Client: The target is a bacterial winged helix-turn-helix transcriptional regulator: MATAQRIEKAFDALGDPTRRAVFRRVRRGNRSVREIADGMKVSRPAVSQHLKVLKSAGLVLVQVDGARRLYGIDPNGIETLKEWLDGFWDTTLEAFKRAAEQEQARSEN

The starting nanobody, numbered sequentially along the chain, is: DVQLVESGGGLVQAGGSLGLSCAASGTLSMFDAIGWYRQAPGKQREMVATSTGTGKIYYADSAKGRFTISRDNAKNTVYLQMNSLKPEDTAVYYCNYLELDLRRGLQAYWGQGTQVTVSS

Co-folded model of the target and the binder:
Amino acid sequence: MATAQRIEKAFDALGDPTRRAVFRRVRRGNRSVREIADGMKVSRPAVSQHLKVLKSAGLVLVQVDGARRLYGIDPNGIETLKEWLDGFWDTTLEAFKRAAEQEQARSEN
Amino acid sequence: DVQLVESGGGLVQAGGSLGLSCAASGTLSMFDAIGWYRQAPGKQREMVATSTGTGKIYYADSAKGRFTISRDNAKNTVYLQMNSLKPEDTAVYYCNYLELDLRRGLQAYWGQGTQVTVSS
């Protein structure tokens, strides 16, 4: 139940292309909003809002270091999502392989 | 939608090696699986190798030990290194991209295929 809710939040959080770009920049290391936004087409307030969504989904953490707020990967949230996805693919790829093997080479139109 | 462009196919002698690549138009993510299928004349299409966004790799028995799949997320590209090629590896090789989307479900995309011919 709680794990399923976290997975759904993570999917929702990573459904936005701009938010995925923000997340990729966080993956590079602990960074401030300014550092994450540097070179992006979106404003620092927009990046901050994306980070709030990512944090709520358990994908990023914030660490306060003096006057700075540094965003990094939440390893627990990422591991939970990875484990769920591994289980999903184990089952789903087998089913897809069978369907792809049974599919006609030519279209049935 | 995601577009897939395969390259690297061609003619090679048995025992030789060939590298395939597939460039995806979208950004590869932890929610995807991308890999290779092949179809030989008169045979059903079969999975060769698949790489998931979490880093897990699946190989068909016929590919294990001879083929290596890898991905470069910075280039949105997946590679298939094929070594110790046999005439039975002759087939059209297709890039396959599976996207898990909560709203749309599992979405499947296929490339146009690249011919691999292994001569004896």
């Amino acid at each position: 139940m709680a794990t399923a809710q976290r997975i759904e939040k993570a999917f929702d959080a990573l459904g936005d292309p701009t938010r995925r770009a923000v997340f990729r920049r966080v993956r590079r290391g602990n960074r401030s909003v300014r550092e994450i936004a540097d070179g992006m087409k979106v404003s620092r307030p927009a990046v901050s809002q994306h980070l709030k969504v990512l944090k709520s989904a358990g994908l990023v953490l914030v660490q306060v270091d003096g006057a700075r707020r540094l965003y990094g990967i939440d390893p627990n949230g990422i591991e939970t999502l990875k484990e769920w996805l591994d289980g999903f693919w184990d089952t789903t790829l087998e089913a897809f392989k069978r369907a792809a093997e049974q599919e006609q080479a030519r279209s049935e139109n | 939608d995601v577009q897939l462009v395969e390259s690297g196919g061609g003619l090679v002698q048995a025992g030789g090696s060939l590298g395939l690549s597939c460039a995806a138009s979208g950004t590869l993510s932890m929610f995807d699986a991308i890999g290779w299928y092949r179809q030989a004349p008169g045979k059903q299409r079969e999975m060769v190798a698949t790489s998931t966004g979490t880093g897990k790799i699946y190989y068909a028995d016929s590919a294990k030990g001879r083929f290596t799949i890898s991905r470069d997320n910075a280039k949105n590209t997946v590679y298939l290194q094929m070594n110790s090629l046999k005439p039975e590896d002759t087939a059209v090789y297709y890039c396959n991209y599976l996207e898990l989307d909560l709203r749309r479900g599992l979405q499947a995309y296929w490339g146009q295929g690249t011919q691999v011919t292994v001569s004896s």

Consultant: Every structure and binding change here is a computed prediction, not a measurement.

Client: What happens with T to S at position 27 and L to V at position 100?

Consultant: Binder T27 in CDR1 grazes target R24, and L100 in CDR3 packs against target F11, W84 and F88. Predicted binding is unchanged, so the starting design stays. V100 trades target W84 for W89, perhaps an even exchange of hydrophobic contacts.

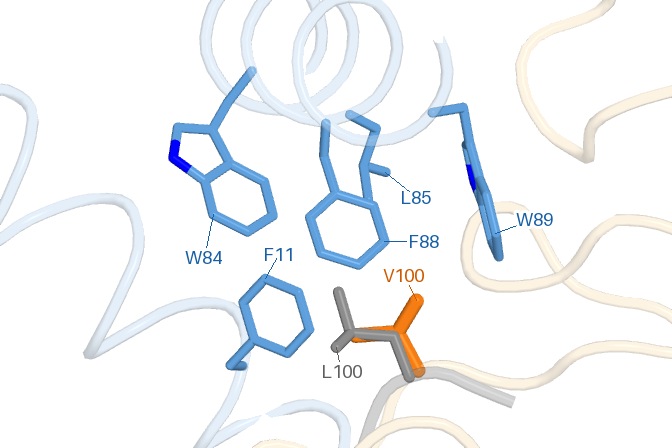
L to V at position 100 near target F11, W84, F88 and W89, with the old side chain gray, the new orange and target residues blue. Each close-up shows one of several predicted models, with close polar atoms joined by dashes; the text counts only contacts that most of the models share.

Client: How about F to Y at position 31, D to S at 32 and Y to F at 58?

Consultant: Binder F31 nestles among target F11, L14, L81 and L85, while D32 brushes target W89. Y58 in CDR2 hydrogen-bonds to target D90 and touches L93. The mutant is predicted to bind more weakly. Y31 loses target F11 and L81, and F58 cannot make the hydrogen bond. Either could be responsible.

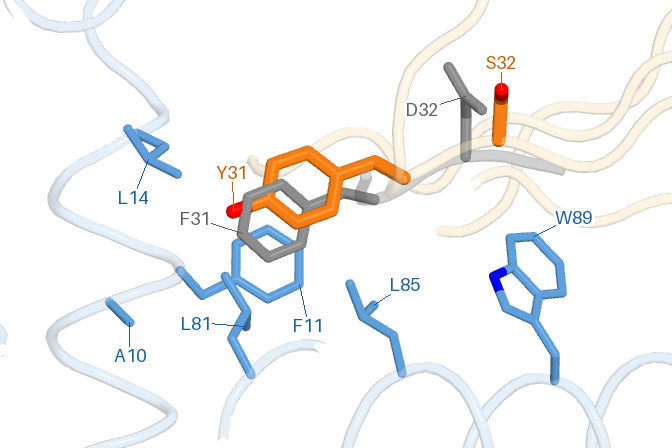
F to Y at position 31 and D to S at 32, near target F11, L81, L85 and W89.

Client: And L to Y at position 98 alone?

Consultant: Binder L98 in CDR3 lies against target W89 and F96. Predicted binding is about the same, and the mutation is not kept. The tyrosine has the same partners, so a ring appears to fit, while nearby framework contacts rearrange.

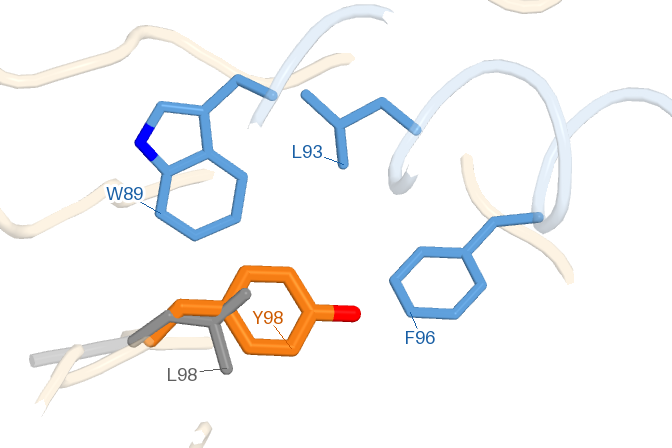
L to Y at position 98 near target W89 and F96, with the old binder laid onto the new pose.

Client: What about F to D at position 31, D to G at 32 and N to D at 96?

Consultant: Binder F31 sits in its hydrophobic patch, D32 skims target W89, and N96 rests on target F96. Predicted binding is reduced. Of that patch, D31 retains only target L85, though its backbone bonds to W89, and binder D96 hardly reaches F96. Acidic groups probably suit these nonpolar surfaces poorly.

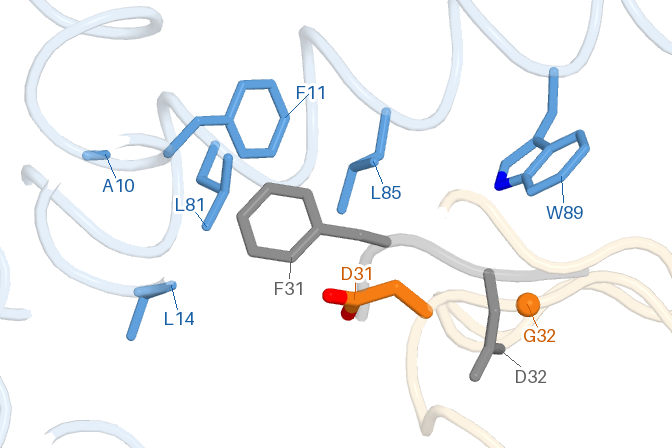
F to D at position 31 and D to G at 32, near target F11, L14, L85 and W89.

Client: Suppose we take M to I at position 30 and T to A at 52?

Consultant: Binder M30 touches target L81 and L85, and T52 in CDR2 touches target W89. Predicted binding holds level, so neither is adopted. I30 keeps target L85 and A52 keeps W89, suggesting that these smaller nonpolar groups suffice.

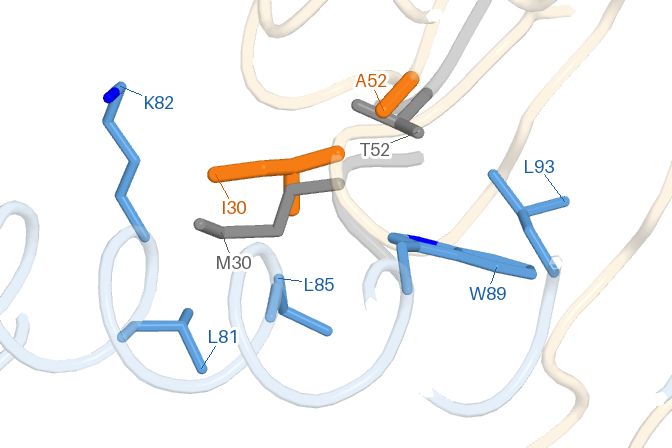
M to I at position 30 and T to A at 52, near target L81, L85 and W89.

Client: What of M to I at position 30, with L to F at both 100 and 102?

Consultant: Binder M30 meets target L81 and L85, L100 meets target F11, W84 and F88, and L102 meets target E8 and F11. This mutant is predicted to bind more tightly and becomes the best design so far. F100 holds target W84 and F88, F102 adds I7 and W84, and binder R103 gains salt bridges to target E8 and D12. The rings plausibly cover this aromatic surface more fully, though no mutation is isolated.

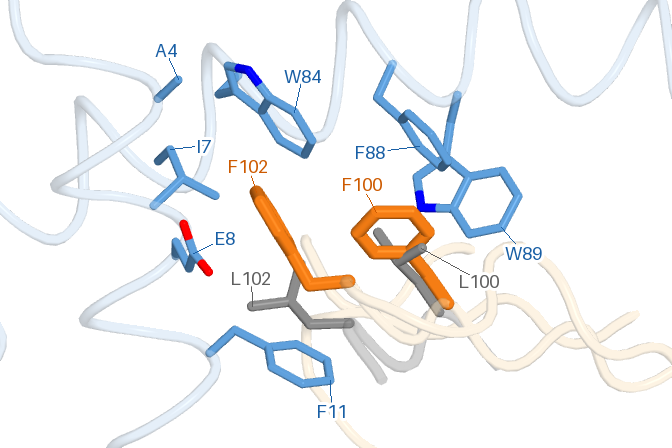
L to F at positions 100 and 102, near target I7, F11, W84 and F88.

Client: From there, T to V at position 27 and Y to L at 58?

Consultant: Binder T27 is marginal, but Y58 packs against target W89, D90 and L93 and hydrogen-bonds to D90's side chain and backbone. Predicted binding is reduced. Neither replacement keeps a steady contact, and the tyrosine seems the greater loss.

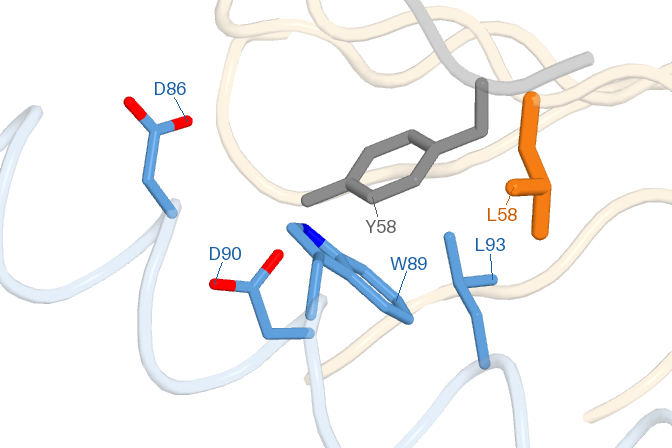
Y to L at position 58, near target W89, D90 and L93.

Client: How do L to G at position 98 and F to Y at 100 fare?

Consultant: Binder L98 covers target W89 and F96, and F100 covers target W84 and F88. The mutant is predicted to bind far more weakly. Y100 keeps both partners and adds target F11, but G98 scarcely reaches W89. Glycine may leave a gap and loosen the loop, although the added hydroxyl could also cost something.

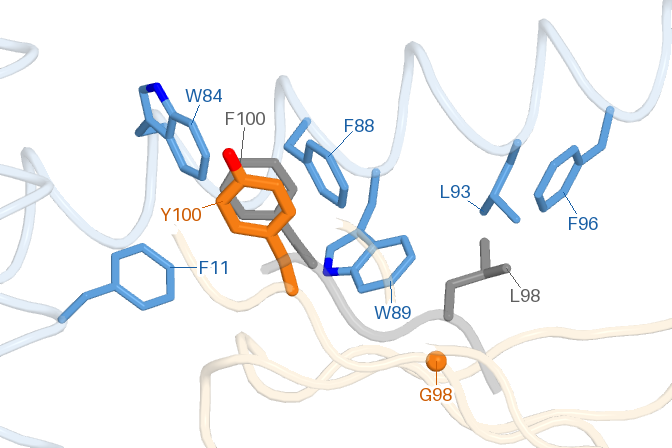
L to G at position 98 and F to Y at 100, near target W84, F88, W89 and F96.

Client: And I to K at position 30, T to P at 52 and D to G at 101?

Consultant: Binder I30 contacts target L81 and L85, T52 contacts target W89, and D101 contacts target F11. Predicted binding is sharply reduced. K30 and G101 lose hold of the target. P52 keeps W89, but binder T54 leaves target K82 and L85, so proline may distort CDR2.

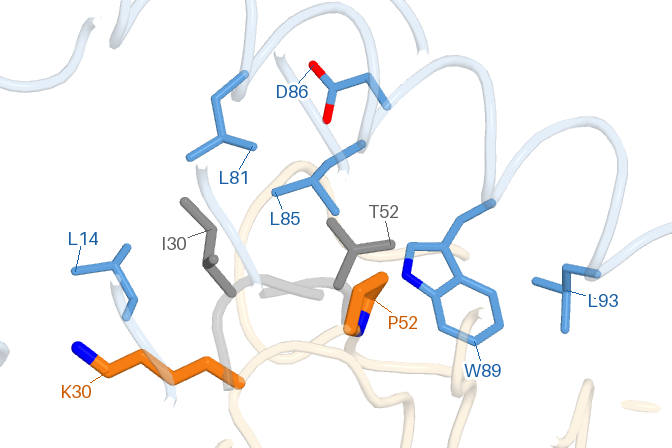
I to K at position 30 and T to P at 52, near target L81, L85 and W89.

Client: What about F to V at position 31, T to I at 54 and N to V at 96?

Consultant: Binder F31 fills its patch, now including target A10. T54 touches target K82 and L85 and hydrogen-bonds to D86, while N96 meets target F96. Predicted binding is essentially unchanged, and none is kept. V31 retains most partners and gains a backbone bond to target W89, I54 loses the D86 bond, and V96 stays on F96. Gains and losses may cancel.

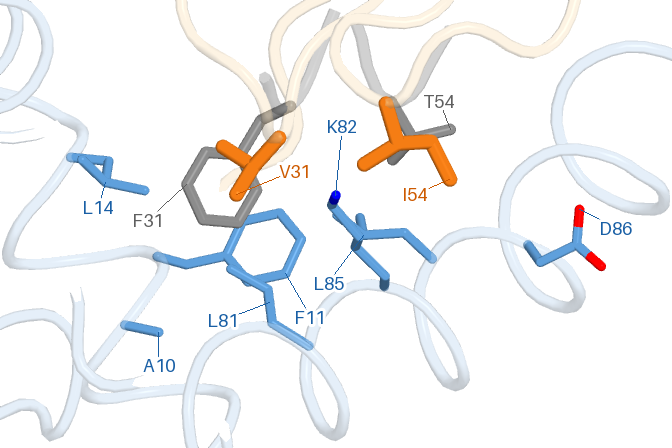
F to V at position 31 and T to I at 54, near target F11, L14, L85 and D86.

Client: And E to K at position 99 by itself?

Consultant: Binder E99 in CDR3 has no stable target contact. Predicted binding is improved, making this the best design so far. K99 has none either, so its contacts do not explain the gain. The charge reversal might act at a distance or on the loop's shape.

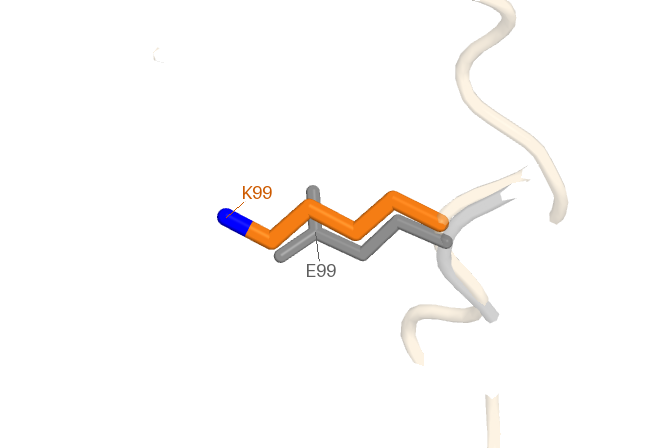
E to K at position 99, with no target residue close enough to draw.

Client: With that in place, I to M at position 30, T to A at 52 and F to L at 102?

Consultant: Binder I30 now only skims target L81 and L85, T52 touches target W89, and F102 spans target I7, E8, F11 and W84. The mutant is predicted to bind much more weakly. L102 gives up target I7 and W84. Since M30 and A52 both pack against the target, the missing ring is the likeliest cause.

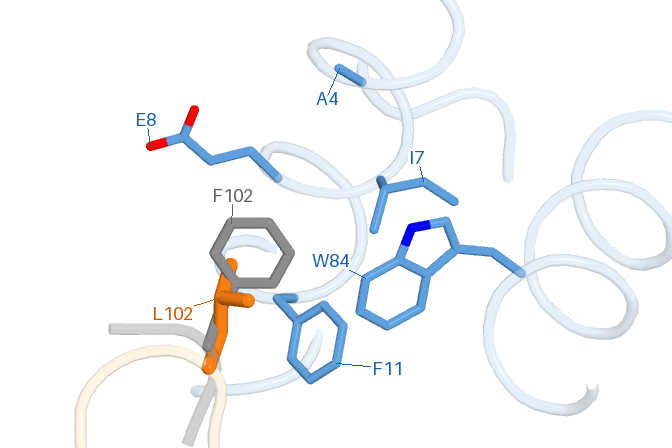
F to L at position 102, near target I7, E8, F11 and W84.

Client: How about A to I at position 33 and Y to F at 58?

Consultant: Binder A33 sits against target W89, and Y58 has its packing and its bonds to target D90. Predicted binding is greatly reduced. F58 keeps only target L93. I33 touches W89, but binder T52 no longer does, so crowding may compound the loss of the hydroxyl.

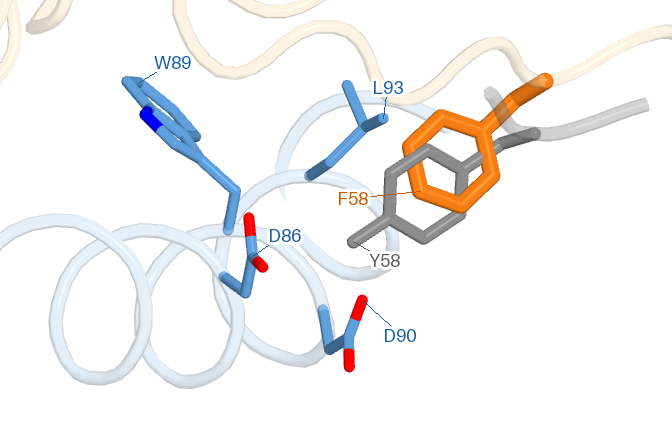
Y to F at position 58, near target W89, D90 and L93.

Client: And I to R at position 30 with D to G at 32?

Consultant: Binder I30 lightly touches target L81 and L85, and D32 grazes target W89. Predicted binding is reduced. R30 finds no steady partner, like the earlier lysine, while G32 stays marginal. A charge may be unwelcome beside those leucines, or glycine may slacken CDR1.

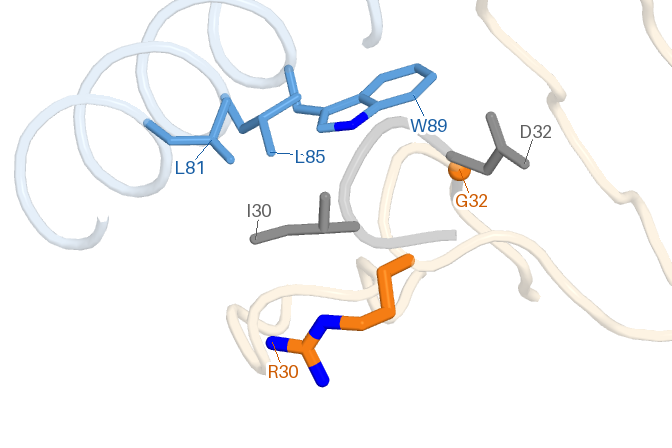
I to R at position 30 and D to G at 32, near target L81, L85 and W89.

Client: What about F to V at position 31, T to W at 50 and F to S at 102?

Consultant: Binder F31 touches target A10, F11, L81 and L85, T50 touches target L93, and F102 spans target I7, E8, F11 and W84. The mutant is predicted to bind far more weakly, and the pose shifts. V31 reaches just target L14 and L85, S102 only G15, and W50 adds F96. Removing both rings from target F11 while adding bulk in CDR2 may unseat the binder.

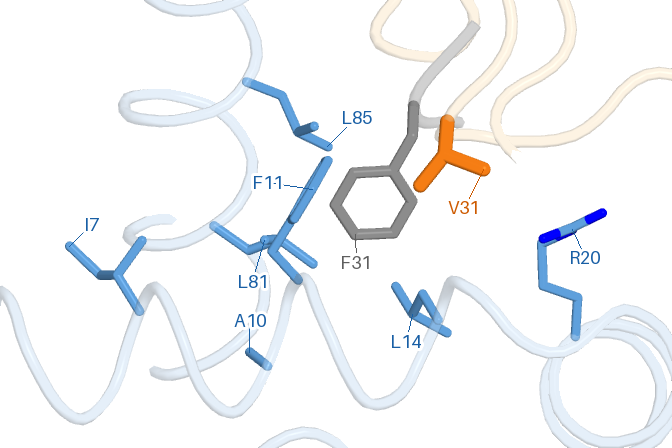
F to V at position 31, near target F11, L14, L81 and L85.

Client: And F to L at position 31 alone?

Consultant: Binder F31 has those same partners. Predicted binding is reduced. L31 keeps target F11 and L85 but loses A10 and L81, so leucine apparently fills this patch less well.

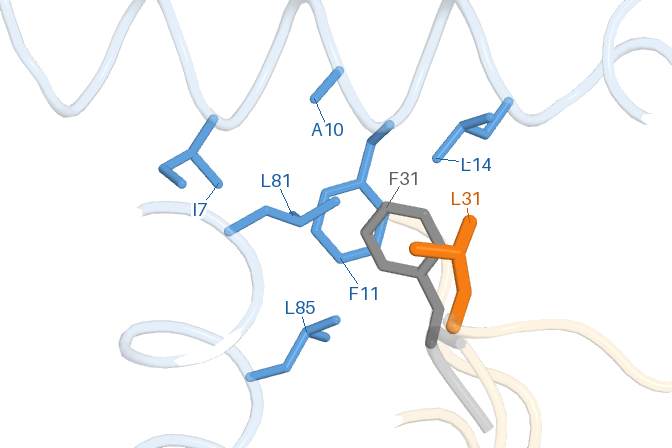
F to L at position 31, near target A10, F11, L81 and L85.

Client: What do K to L at position 56 and N to H at 96 do?

Consultant: Binder K56 in CDR2 touches target D86 and forms a salt bridge with D90, while N96 rests on target F96. The mutant is predicted to bind more weakly. L56 stays on D86 and H96 on F96, but the salt bridge is gone. That may be the cost, though framework contacts also shift.

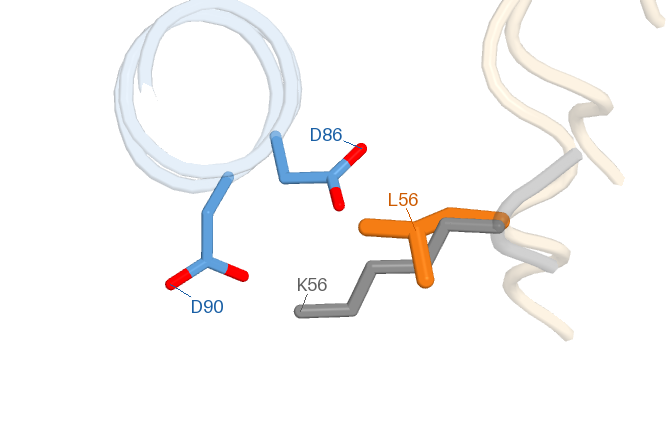
K to L at position 56, near target D86 and D90.

Client: How about S to L at position 29 and L to Y at 98?

Consultant: Binder S29 in CDR1 makes no lasting contact, and L98 lies on target W89 and F96. Predicted binding is improved, giving a new best design so far. L29 reaches target R20, Y98 keeps both partners, and binder K43 and Q44 engage target Q104 as other framework contacts lapse. Y98 alone was neutral earlier, which points to L29, but the background has changed since.

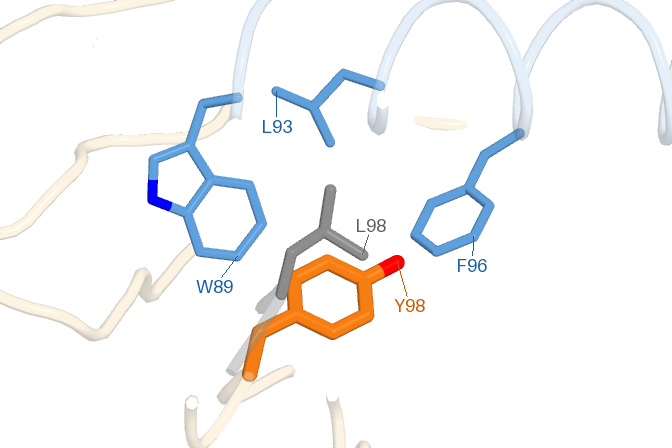
L to Y at position 98, near target W89, L93 and F96.

Client: And T to R at position 52, Y to W at 98 and F to D at 100?

Consultant: Binder T52 touches target W89, Y98 touches target W89 and F96, and F100 touches target F11, W84 and F88. Predicted binding is drastically reduced. No reliable pose emerges, so new contacts cannot be read. Placing charges against aromatic surfaces is a plausible cause.

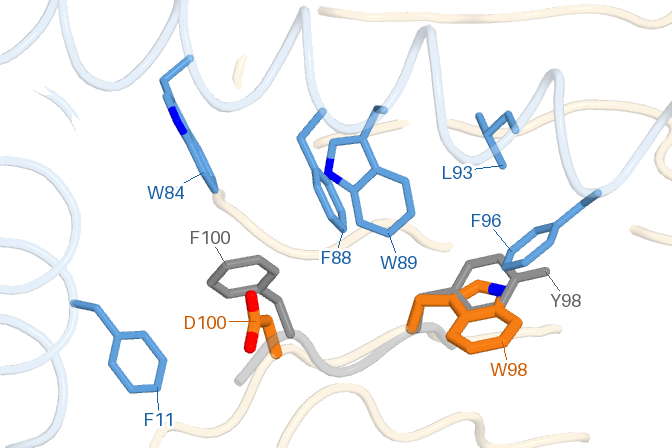
Y to W at position 98 and F to D at 100, laid onto the earlier pose near target F11, W84, F88, W89 and F96.

Client: Which design comes out best overall?

Consultant: The one carrying binder L29, I30, Y98, K99, F100 and F102. It is predicted to bind far more tightly than the start, with a confidently modelled interface: DVQLVESGGGLVQAGGSLGLSCAASGTLLIFDAIGWYRQAPGKQREMVATSTGTGKIYYADSAKGRFTISRDNAKNTVYLQMNSLKPEDTAVYYCNYYKFDFRRGLQAYWGQGTQVTVSS

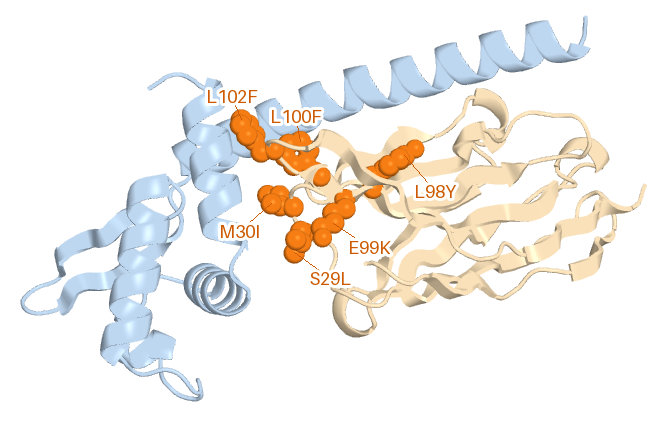
The final complex, with the target pale blue, the binder pale orange and side chains that differ from the start as orange spheres.

Client: So what does this target want from a binder?

Consultant: The predictions favor broad hydrophobic cover of its helices. That means phenylalanine at binder position 31 against target F11, L14, L81 and L85, phenylalanines at 100 and 102 over target I7, F11, W84 and F88, and leucine or tyrosine at 98 on target W89 and F96. They also favor nonpolar residues at 29 and 30 and small ones at 33 and 52.

The acidic edges appear to want polar partners: binder Y58 and K56 for target D90, and binder R103 for target E8 and D12. Lysine is preferred to glutamate at binder position 99, for unclear reasons.

The predictions argue against charges on the hydrophobic patches, glycine at binder position 98, a smaller residue at 102 and losing the hydroxyl at 58, although most of that evidence comes from combined mutations.